# Mutating a nanobody against a CheX-like domain protein

The target is a chemotaxis phosphatase CheX-like domain-containing protein from Micrococcales.

Target sequence: MQLLSDDVAAIVQEVWSSMLGLDIEPIGETEGVTGQAIAGSVGVTGASDCLIALEMTVDTAKLVGATMFMMGLDEVSMGDVTDAVGELTNMIGGNIKSLLPEPSTLSLPVVAQGEPPTMKVIGGETILAQGFACGDGRVSVTVWNRQVK

Starting nanobody, numbered sequentially rather than by an antibody scheme: EVQLVESGGGVVQPGGSLRLSCAASGFTFSDYSMHWVRQAPGKGPEWVSSIFGGRGHTLYADSVKGRFTISRDNSKNTLYLQMNSLRPEDTALYYCARTDFGFFPIGGGKIKADYSSQGTLVTVSS

Structure prediction before any mutation:
């Protein structure tokens, strides 16, 4: 089965709507977010061998964390934000995995903060990179094939 | 082999209390978000409460806020639901669930558990 940008866009929009009650709009192919970002990643291993990364600007991540946990923006900590990004990464990654060849397993999420390109896969091939706008914030989802010779 | 085994259901009078337990095995319990779901006779599943992995944030359905408390003991791999001030409309089959990529009902989503228990019946009647 081939993974399509429209499939990823639909997954992200469903997760944002269902978990957060927020709109998010696909804005085409991207090389990731710019500036200070929070990124979560999960690996898929088995019949499929890829890395899936969710990246967003720090202000977007704070809104996400506050919304998910029903907190005020002034109350949310970076630990809370890390947990929220991890949950979203797991949800997006699991839904993407459901579209990939089985059997496969999904790793637990790893979350990091930094400047792009924080989540580069050395020696891997980018399969897909979809950008999104959430208000003024930016979100991206990238999938890399890890078993490039 | 993920296993979830619940206990603690029973019959109580309105205003009474019960504590449900859910023993987990086959996975690193502390890393996963856990949920309580209930299903009243003749109705679909209703999300009750969640406790997230990591720092253990909790969420509650409006219908149980202030009366129910979700908690977990990671050293015993056990999830709990303390139910106080019980009402007849709380009567349902209660089960625990693990979801890594399910949806919560805050935005109108559905719970899509990857593992759930069989359920324990709670009956609130005079």
């Amino acid at each position: 089965m081939q993974l399509l940008s429209d499939d990823v866009a639909a997954i992200v929009q469903e997760v944002w709507s269902s978990m957060l009650g927020l709109d998010i709009e696909p804005i085409g192919e991207t090389e990731g977010v710019t500036g200070q970002a929070i990124a979560g990643s999960v690996g898929v291993t088995g019949a499929s061998d890829c890395l899936i990364a969710l990246e967003m600007t720090v202000d977007t991540a704070k809104l996400v964390g506050a919304t998910m946990f029903m907190m005020g923006l002034d109350e949310v900590s970076m630990g809370d934000v890390t947990d929220a990004v991890g949950e979203l990464t797991n949800m997006i990654g699991g839904n993407i995995k459901s579209l990939l060849p089985e059997p496969s397993t999904l790793s637990l999420p790893v979350v990091a903060q930094g400047e792009p390109p924080t989540m580069k896969v050395i020696g891997g091939e980018t399969i897909l990179a979809q950008g999104f706008a959430c208000g003024d914030g930016r979100v991206s989802v990238t999938v890399w094939n890890r078993q490039v010779k | 082999e993920v296993q979830l085994v619940e206990s603690g259901g029973g019959v109580v009078q309105p205003g009474g209390s019960l504590r449900l337990s859910c023993a987990a095995s086959g996975f690193t319990f502390s890393d996963y978000s856990m949920h309580w779901v209930r299903q009243a006779p003749g109705k679909g599943p209703e999300w009750v409460s969640s406790i997230f992995g990591g720092r253990g944030h909790t969420l509650y359905a409006d219908s149980v806020k202030g009366r129910f408390t979700i908690s977990r003991d990671n050293s015993k791999n056990t999830l709990y639901l303390q139910m106080n001030s019980l009402r007849p409309e709380d009567t349902a089959l209660y089960y625990c669930a693990r979801t890594d990529f399910g949806f919560f009902p805050i935005g109108g989503g559905k719970i899509k558990a990857d593992y759930s228990s069989q359920g324990t019946l709670v009956t609130v009647s005079s």

Every structure and binding outcome here comes from computation, not from experiment.

## F52R/H57T/G107Q

What happens when the binder trades two rings for arginine and threonine, and a glycine for glutamine?

Result: Computed binding goes down, so the starting design remains the template, the best design so far. The model cannot place either binder reliably on the target, leaving no contacts to explain the loss.

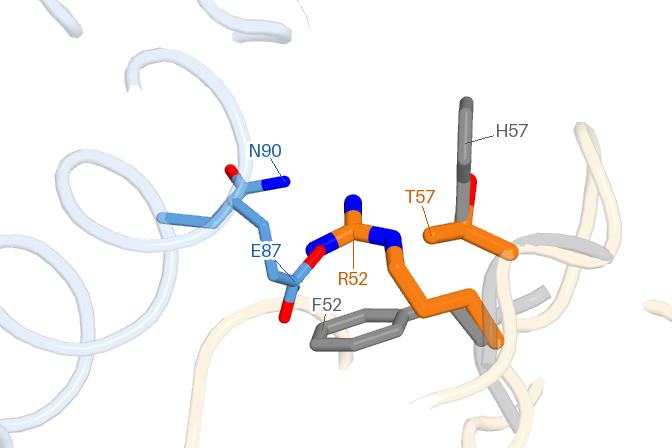
F52R/H57T near target E87 and N90, with the old binder laid onto the new pose; old side chains are gray, new ones orange and target residues blue. These views use one predicted model apiece and draw its polar contacts as dashes; the text follows the consensus of the predictions, so the two can differ.

## G54L/F104Y/I106L

How does the binder fare with leucines at 54 and 106 and a hydroxyl added to the ring at 104?

Result: It is predicted to bind more weakly. The mutations add bulk and reshape hydrophobic side chains, but the pose stays uncertain and none can be blamed individually.

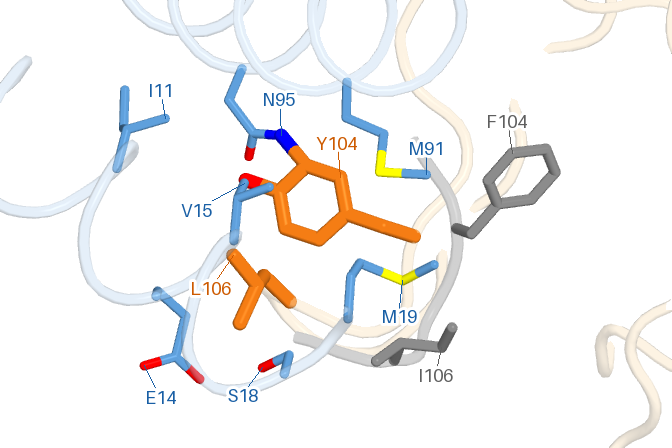
I106L/F104Y with target I11, E14, V15, S18, M19, M91 and N95, the old binder overlaid on the new pose.

## G54Y

What does tyrosine do in place of the binder's G54?

Result: It brings a predicted loss. A large ring replaces the most flexible residue, but without a dependable pose the cause is unknown.

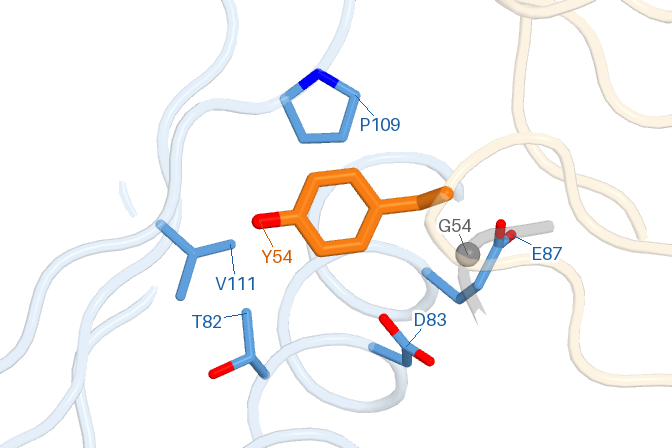
G54Y with target T82, D83, E87, P109 and V111.

## G53E

What if the neighbouring glycine becomes glutamate?

Result: The variant is less likely to bind, by the model. Glutamate adds negative charge and restricts the backbone, though the unsettled pose cannot show whether either matters.

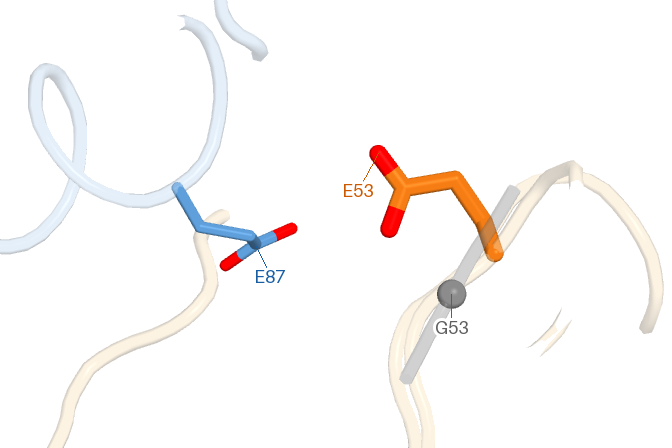
G53E beside target E87.

## D31F/F52M/R55Y

What comes of making two charged binder residues aromatic and putting methionine at 52?

Result: Computed binding drops. The more hydrophobic loops still find no definite position on the target, so the drop has no structural explanation.

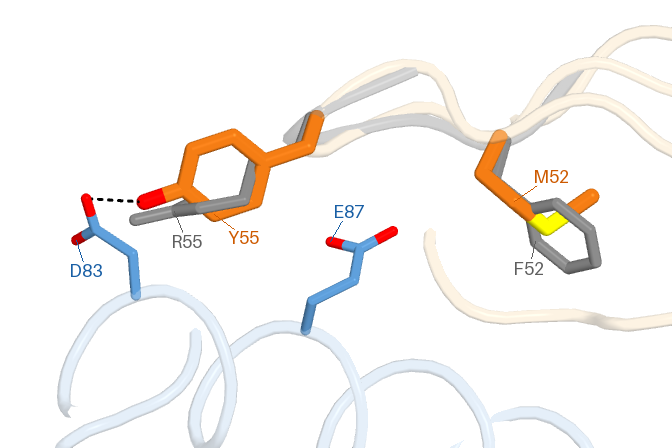
R55Y/F52M with target D83 and E87, the old binder overlaid on the new pose.

## G54Y/H57F/G109Q

How does tyrosine at 54 fare alongside phenylalanine at 57 and glutamine at 109?

Result: The combination is a predicted loss. As with G54Y alone, where the binder sits remains unresolved.

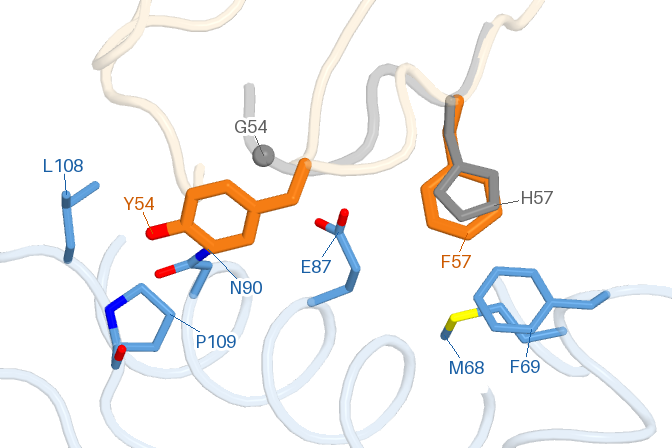
H57F/G54Y with target M68, F69, E87, N90, L108 and P109, the old binder overlaid on the new pose.

## F101L/I106L/K110P

What do two leucines and a proline do in the binder's long third loop, CDR3?

Result: Weaker binding is predicted. The loop loses a ring and a charge and gains a rigid residue, but there are no trustworthy contacts to compare.

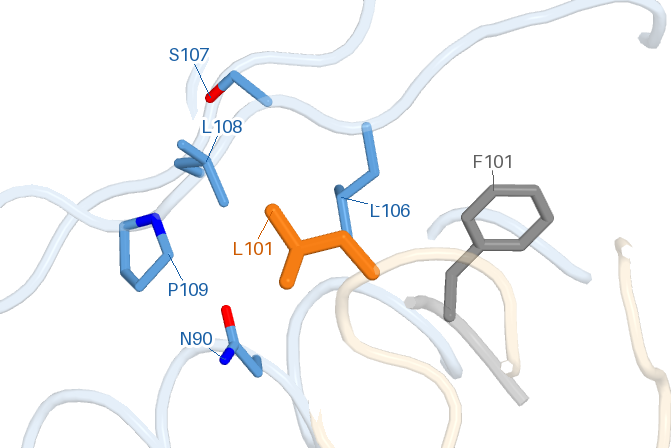
F101L with target N90, L106, S107, L108 and P109, the old binder overlaid on the new pose.

## D31N

What if the binder's D31 becomes asparagine, similar in shape but neutral?

Result: Computed binding is essentially unchanged. Removing this charge does not settle the pose, and the starting design is still the template.

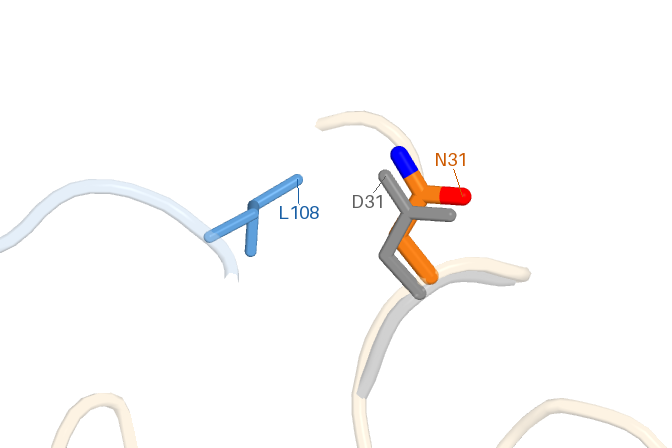
D31N beside target L108.

## F52Y/G54Y/H57R

How does the binder fare with tyrosines at 52 and 54 and arginine at 57, all in its second loop, CDR2?

Result: It is predicted to bind more tightly and becomes the template. A well-defined pose now appears. Binder Y52 nestles against target M19, M68, F69, E87 and M91 and hydrogen-bonds to the M68 backbone. Binder Y54 lies on target G86, E87 and P109, with a hydrogen bond from its own backbone to E87. Binder R57 rests on target F69 and forms salt bridges with D80 and D83.

Tyrosine plausibly suits 52 by offering a ring to a methionine-rich surface and a hydroxyl to the backbone there, while arginine complements the two aspartates. No mutation can take sole credit, and the earlier loss with G54Y alone suggests that its value depends on its neighbours.

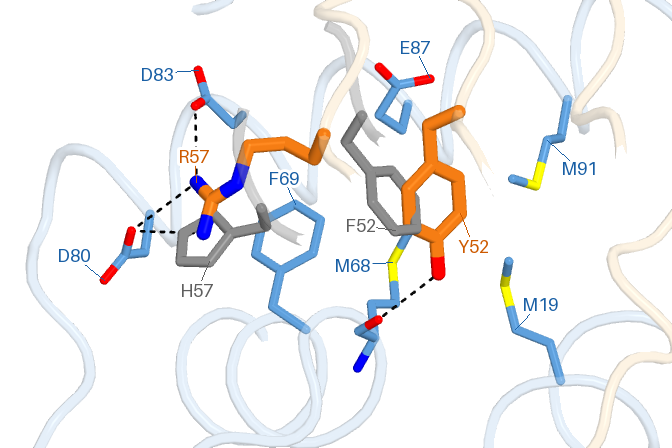
F52Y/H57R with target M19, M68, F69, D80, D83, E87 and M91.

## Y54L

What happens when leucine replaces the template's Y54?

Result: Computed binding falls sharply. The tyrosine covers target G86, E87 and P109 while its backbone bonds to E87, whereas with leucine the whole pose becomes uncertain. Hydrophobicity alone seems insufficient here, perhaps because a flat ring fits over glycine and proline better than a branched chain does.

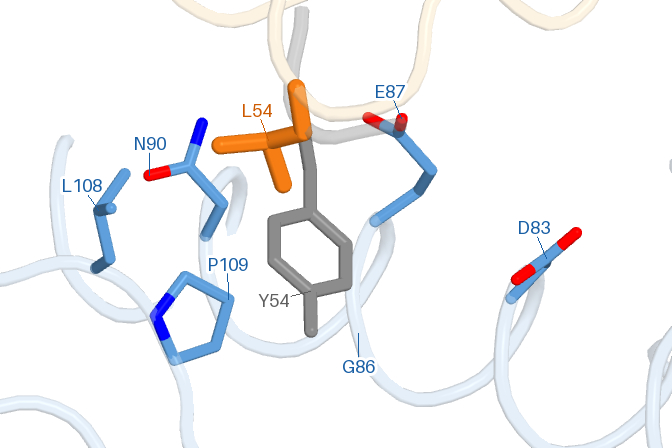
Y54L with target D83, G86, E87, N90, L108 and P109.

## S33I/D100T/G102T

What is the effect of isoleucine at binder position 33, with threonines at 100 and 102?

Result: The variant is predicted to bind more weakly. Binder I33 presses against target M19 and M91, where serine only grazes M91. The threonines remain marginal: position 100 keeps a faint contact with target N95 but loses M91, and 102 shifts from brushing S18 and M19 to E14 and S18.

Elsewhere, binder D31 loses its backbone hydrogen bond to target N90, and binder I106 its packing against M19. These losses may outweigh the new contact.

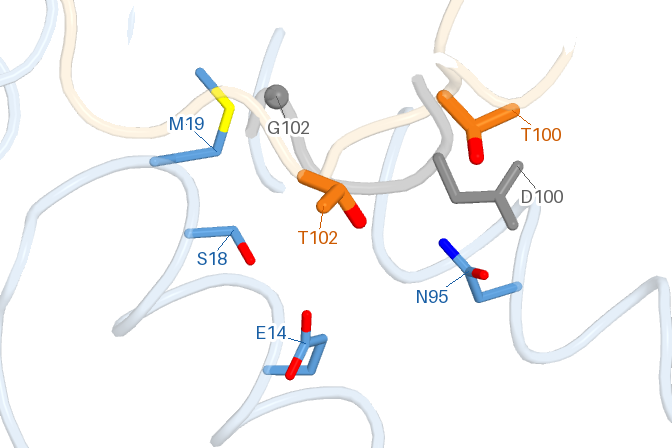
G102T/D100T with target E14, S18, M19 and N95.

## Y54R/G102F/F104G

What if the binder takes arginine at 54 and swaps its glycine and phenylalanine at 102 and 104?

Result: Binding is less likely, by the model. In the template, Y54 lies on target G86, E87 and P109, while G102 skims S18 and M19 and F104 skims M19. The variant cannot be placed reliably. Losing the Y54 ring is a reasonable suspect given Y54L, but the other mutations may contribute.

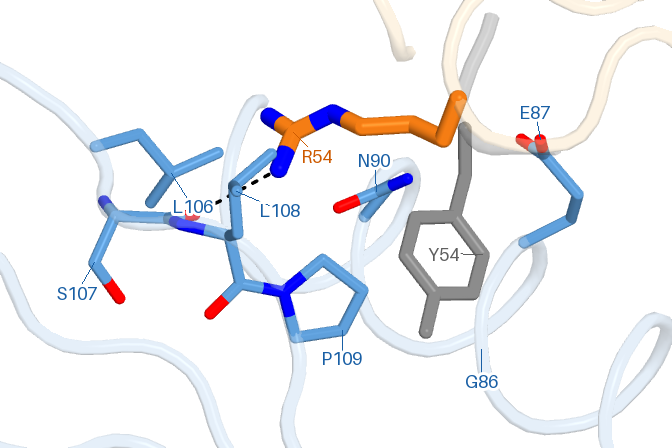
Y54R with target G86, E87, N90, L106, S107, L108 and P109.

## L59I

What follows from changing the binder's L59 to its isomer, isoleucine?

Result: Computed binding goes up, and L59I joins the template. Both residues sit against target F69 and M70, so the contacts alone do not explain the gain. Isoleucine branches closer to the backbone and may fit this hydrophobic patch more snugly.

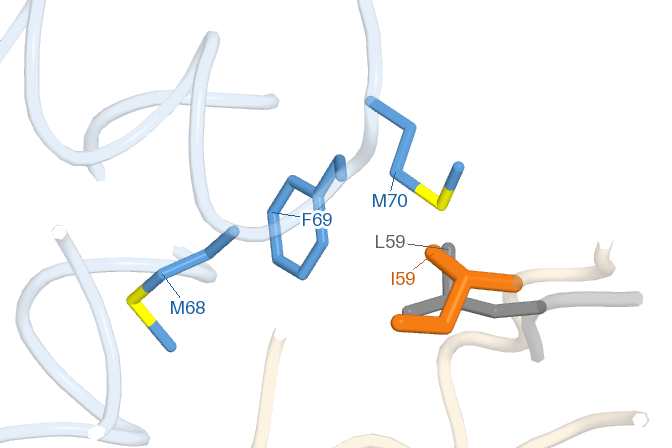
L59I with target M68, F69 and M70.

## I59Y/F103Q/F104N

How does the binder respond to tyrosine at 59 and polar amides in place of two CDR3 phenylalanines?

Result: There is a large predicted loss. The template sets I59 against target F69 and M70, F104 against M19 and F103 lightly against S18, while the variant has no dependable pose. Tyrosine may be too bulky at 59, or the amides may remove useful hydrophobic surface, and this variant cannot separate the two.

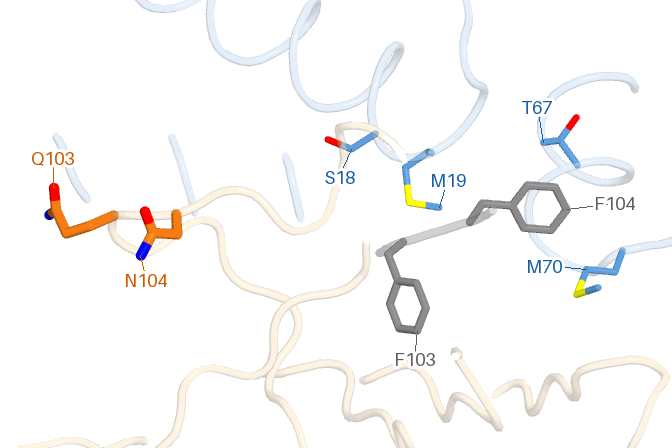
F104N/F103Q with target S18, M19, T67 and M70, the variant overlaid on the earlier design's pose.

## F101L

What does leucine do at binder position 101 as a single mutation?

Result: Predicted binding holds level, and the template keeps F101. Leucine retains the ring's contacts with target E14 and N95 and adds V15, suggesting that this position need not be aromatic.

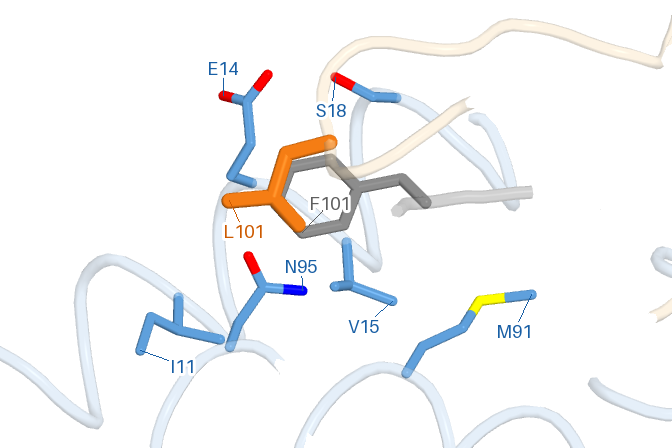
F101L with target I11, E14, V15, S18, M91 and N95.

## D100N

What if the binder's D100 becomes a neutral amide?

Result: Computed binding stays about the same, so D100 remains. Aspartate only grazes target N95, whereas asparagine hydrogen-bonds to it. The new bond may do little more than replace bonds to water.

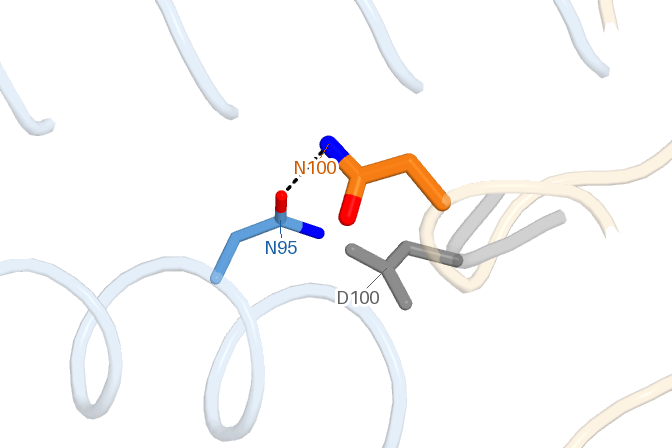
D100N beside target N95.

## D31S

How does the smaller serine compare with aspartate at binder position 31?

Result: The model sees no real difference, and the template is unchanged. Both residues hydrogen-bond to target N90 through their backbone, which probably explains the tolerance.

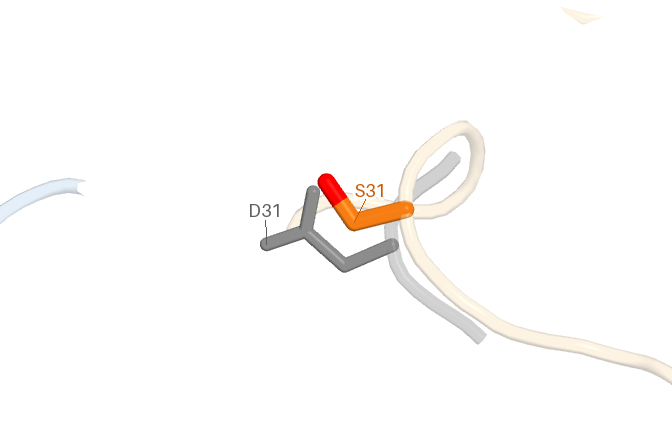
D31S, with no target residue close enough to be drawn.

## G53A

What happens when the binder's G53 gains a methyl group?

Result: This is a predicted gain, and G53A is carried forward. Position 53 keeps its backbone hydrogen bond to target E87, while in CDR3 binder I106 gains a backbone-to-backbone hydrogen bond with target M19.

Alanine may steady CDR2 and so adjust how the whole binder sits. The loss with G53E could reflect glutamate's size or its charge near target E87, although that variant has a different template and an uncertain pose.

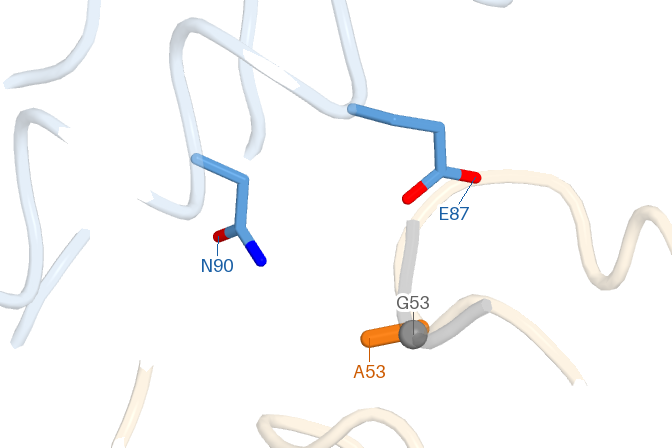
G53A with target E87 and N90.

## F52Y/G53A/G54Y/H57R/L59I

The best design carries these five mutations and is predicted to bind far more tightly than the start, with a confidently modelled interface.

Final sequence: EVQLVESGGGVVQPGGSLRLSCAASGFTFSDYSMHWVRQAPGKGPEWVSSIYAYRGRTIYADSVKGRFTISRDNSKNTLYLQMNSLRPEDTALYYCARTDFGFFPIGGGKIKADYSSQGTLVTVSS

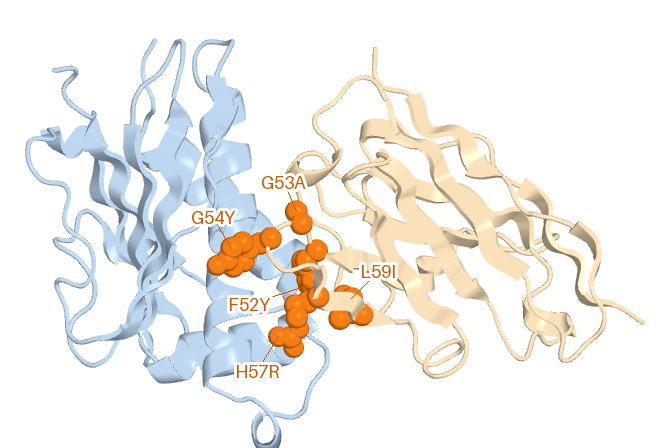
The whole final complex, with the target pale blue, the binder pale orange and side chains that differ from the start as orange spheres.

## What does this target want from a binder?

The predictions favor a CDR2 that meets both hydrophobic and acidic surfaces. Binder position 52 takes a tyrosine among target M19, M68, F69 and M91, and 54 takes a tyrosine over G86 and P109. Arginines supply the positive charge, with R55 pairing with target D83 and R57 with D80 and D83. A small alanine suits 53, where the backbone of binder residues 53 to 55 hydrogen-bonds to target E87.

Around this core, the modelled interface is largely hydrophobic. Binder I59, preferred over leucine, covers target F69 and M70, and binder W47 also meets M70. In the final pose, binder F101 lies on target G94 and L106, binder F103 on E14 and V15, and binder I106 on M19, T67, M68 and M70. The single mutations D31S, D100N and F101L make little predicted difference.

The predictions argue against replacing the ring at 54, most clearly with leucine. More tentatively, they disfavor glutamate at 53, a bulky residue at 59 combined with polar ones at 103 and 104, and branched residues introduced together at 33, 100 and 102.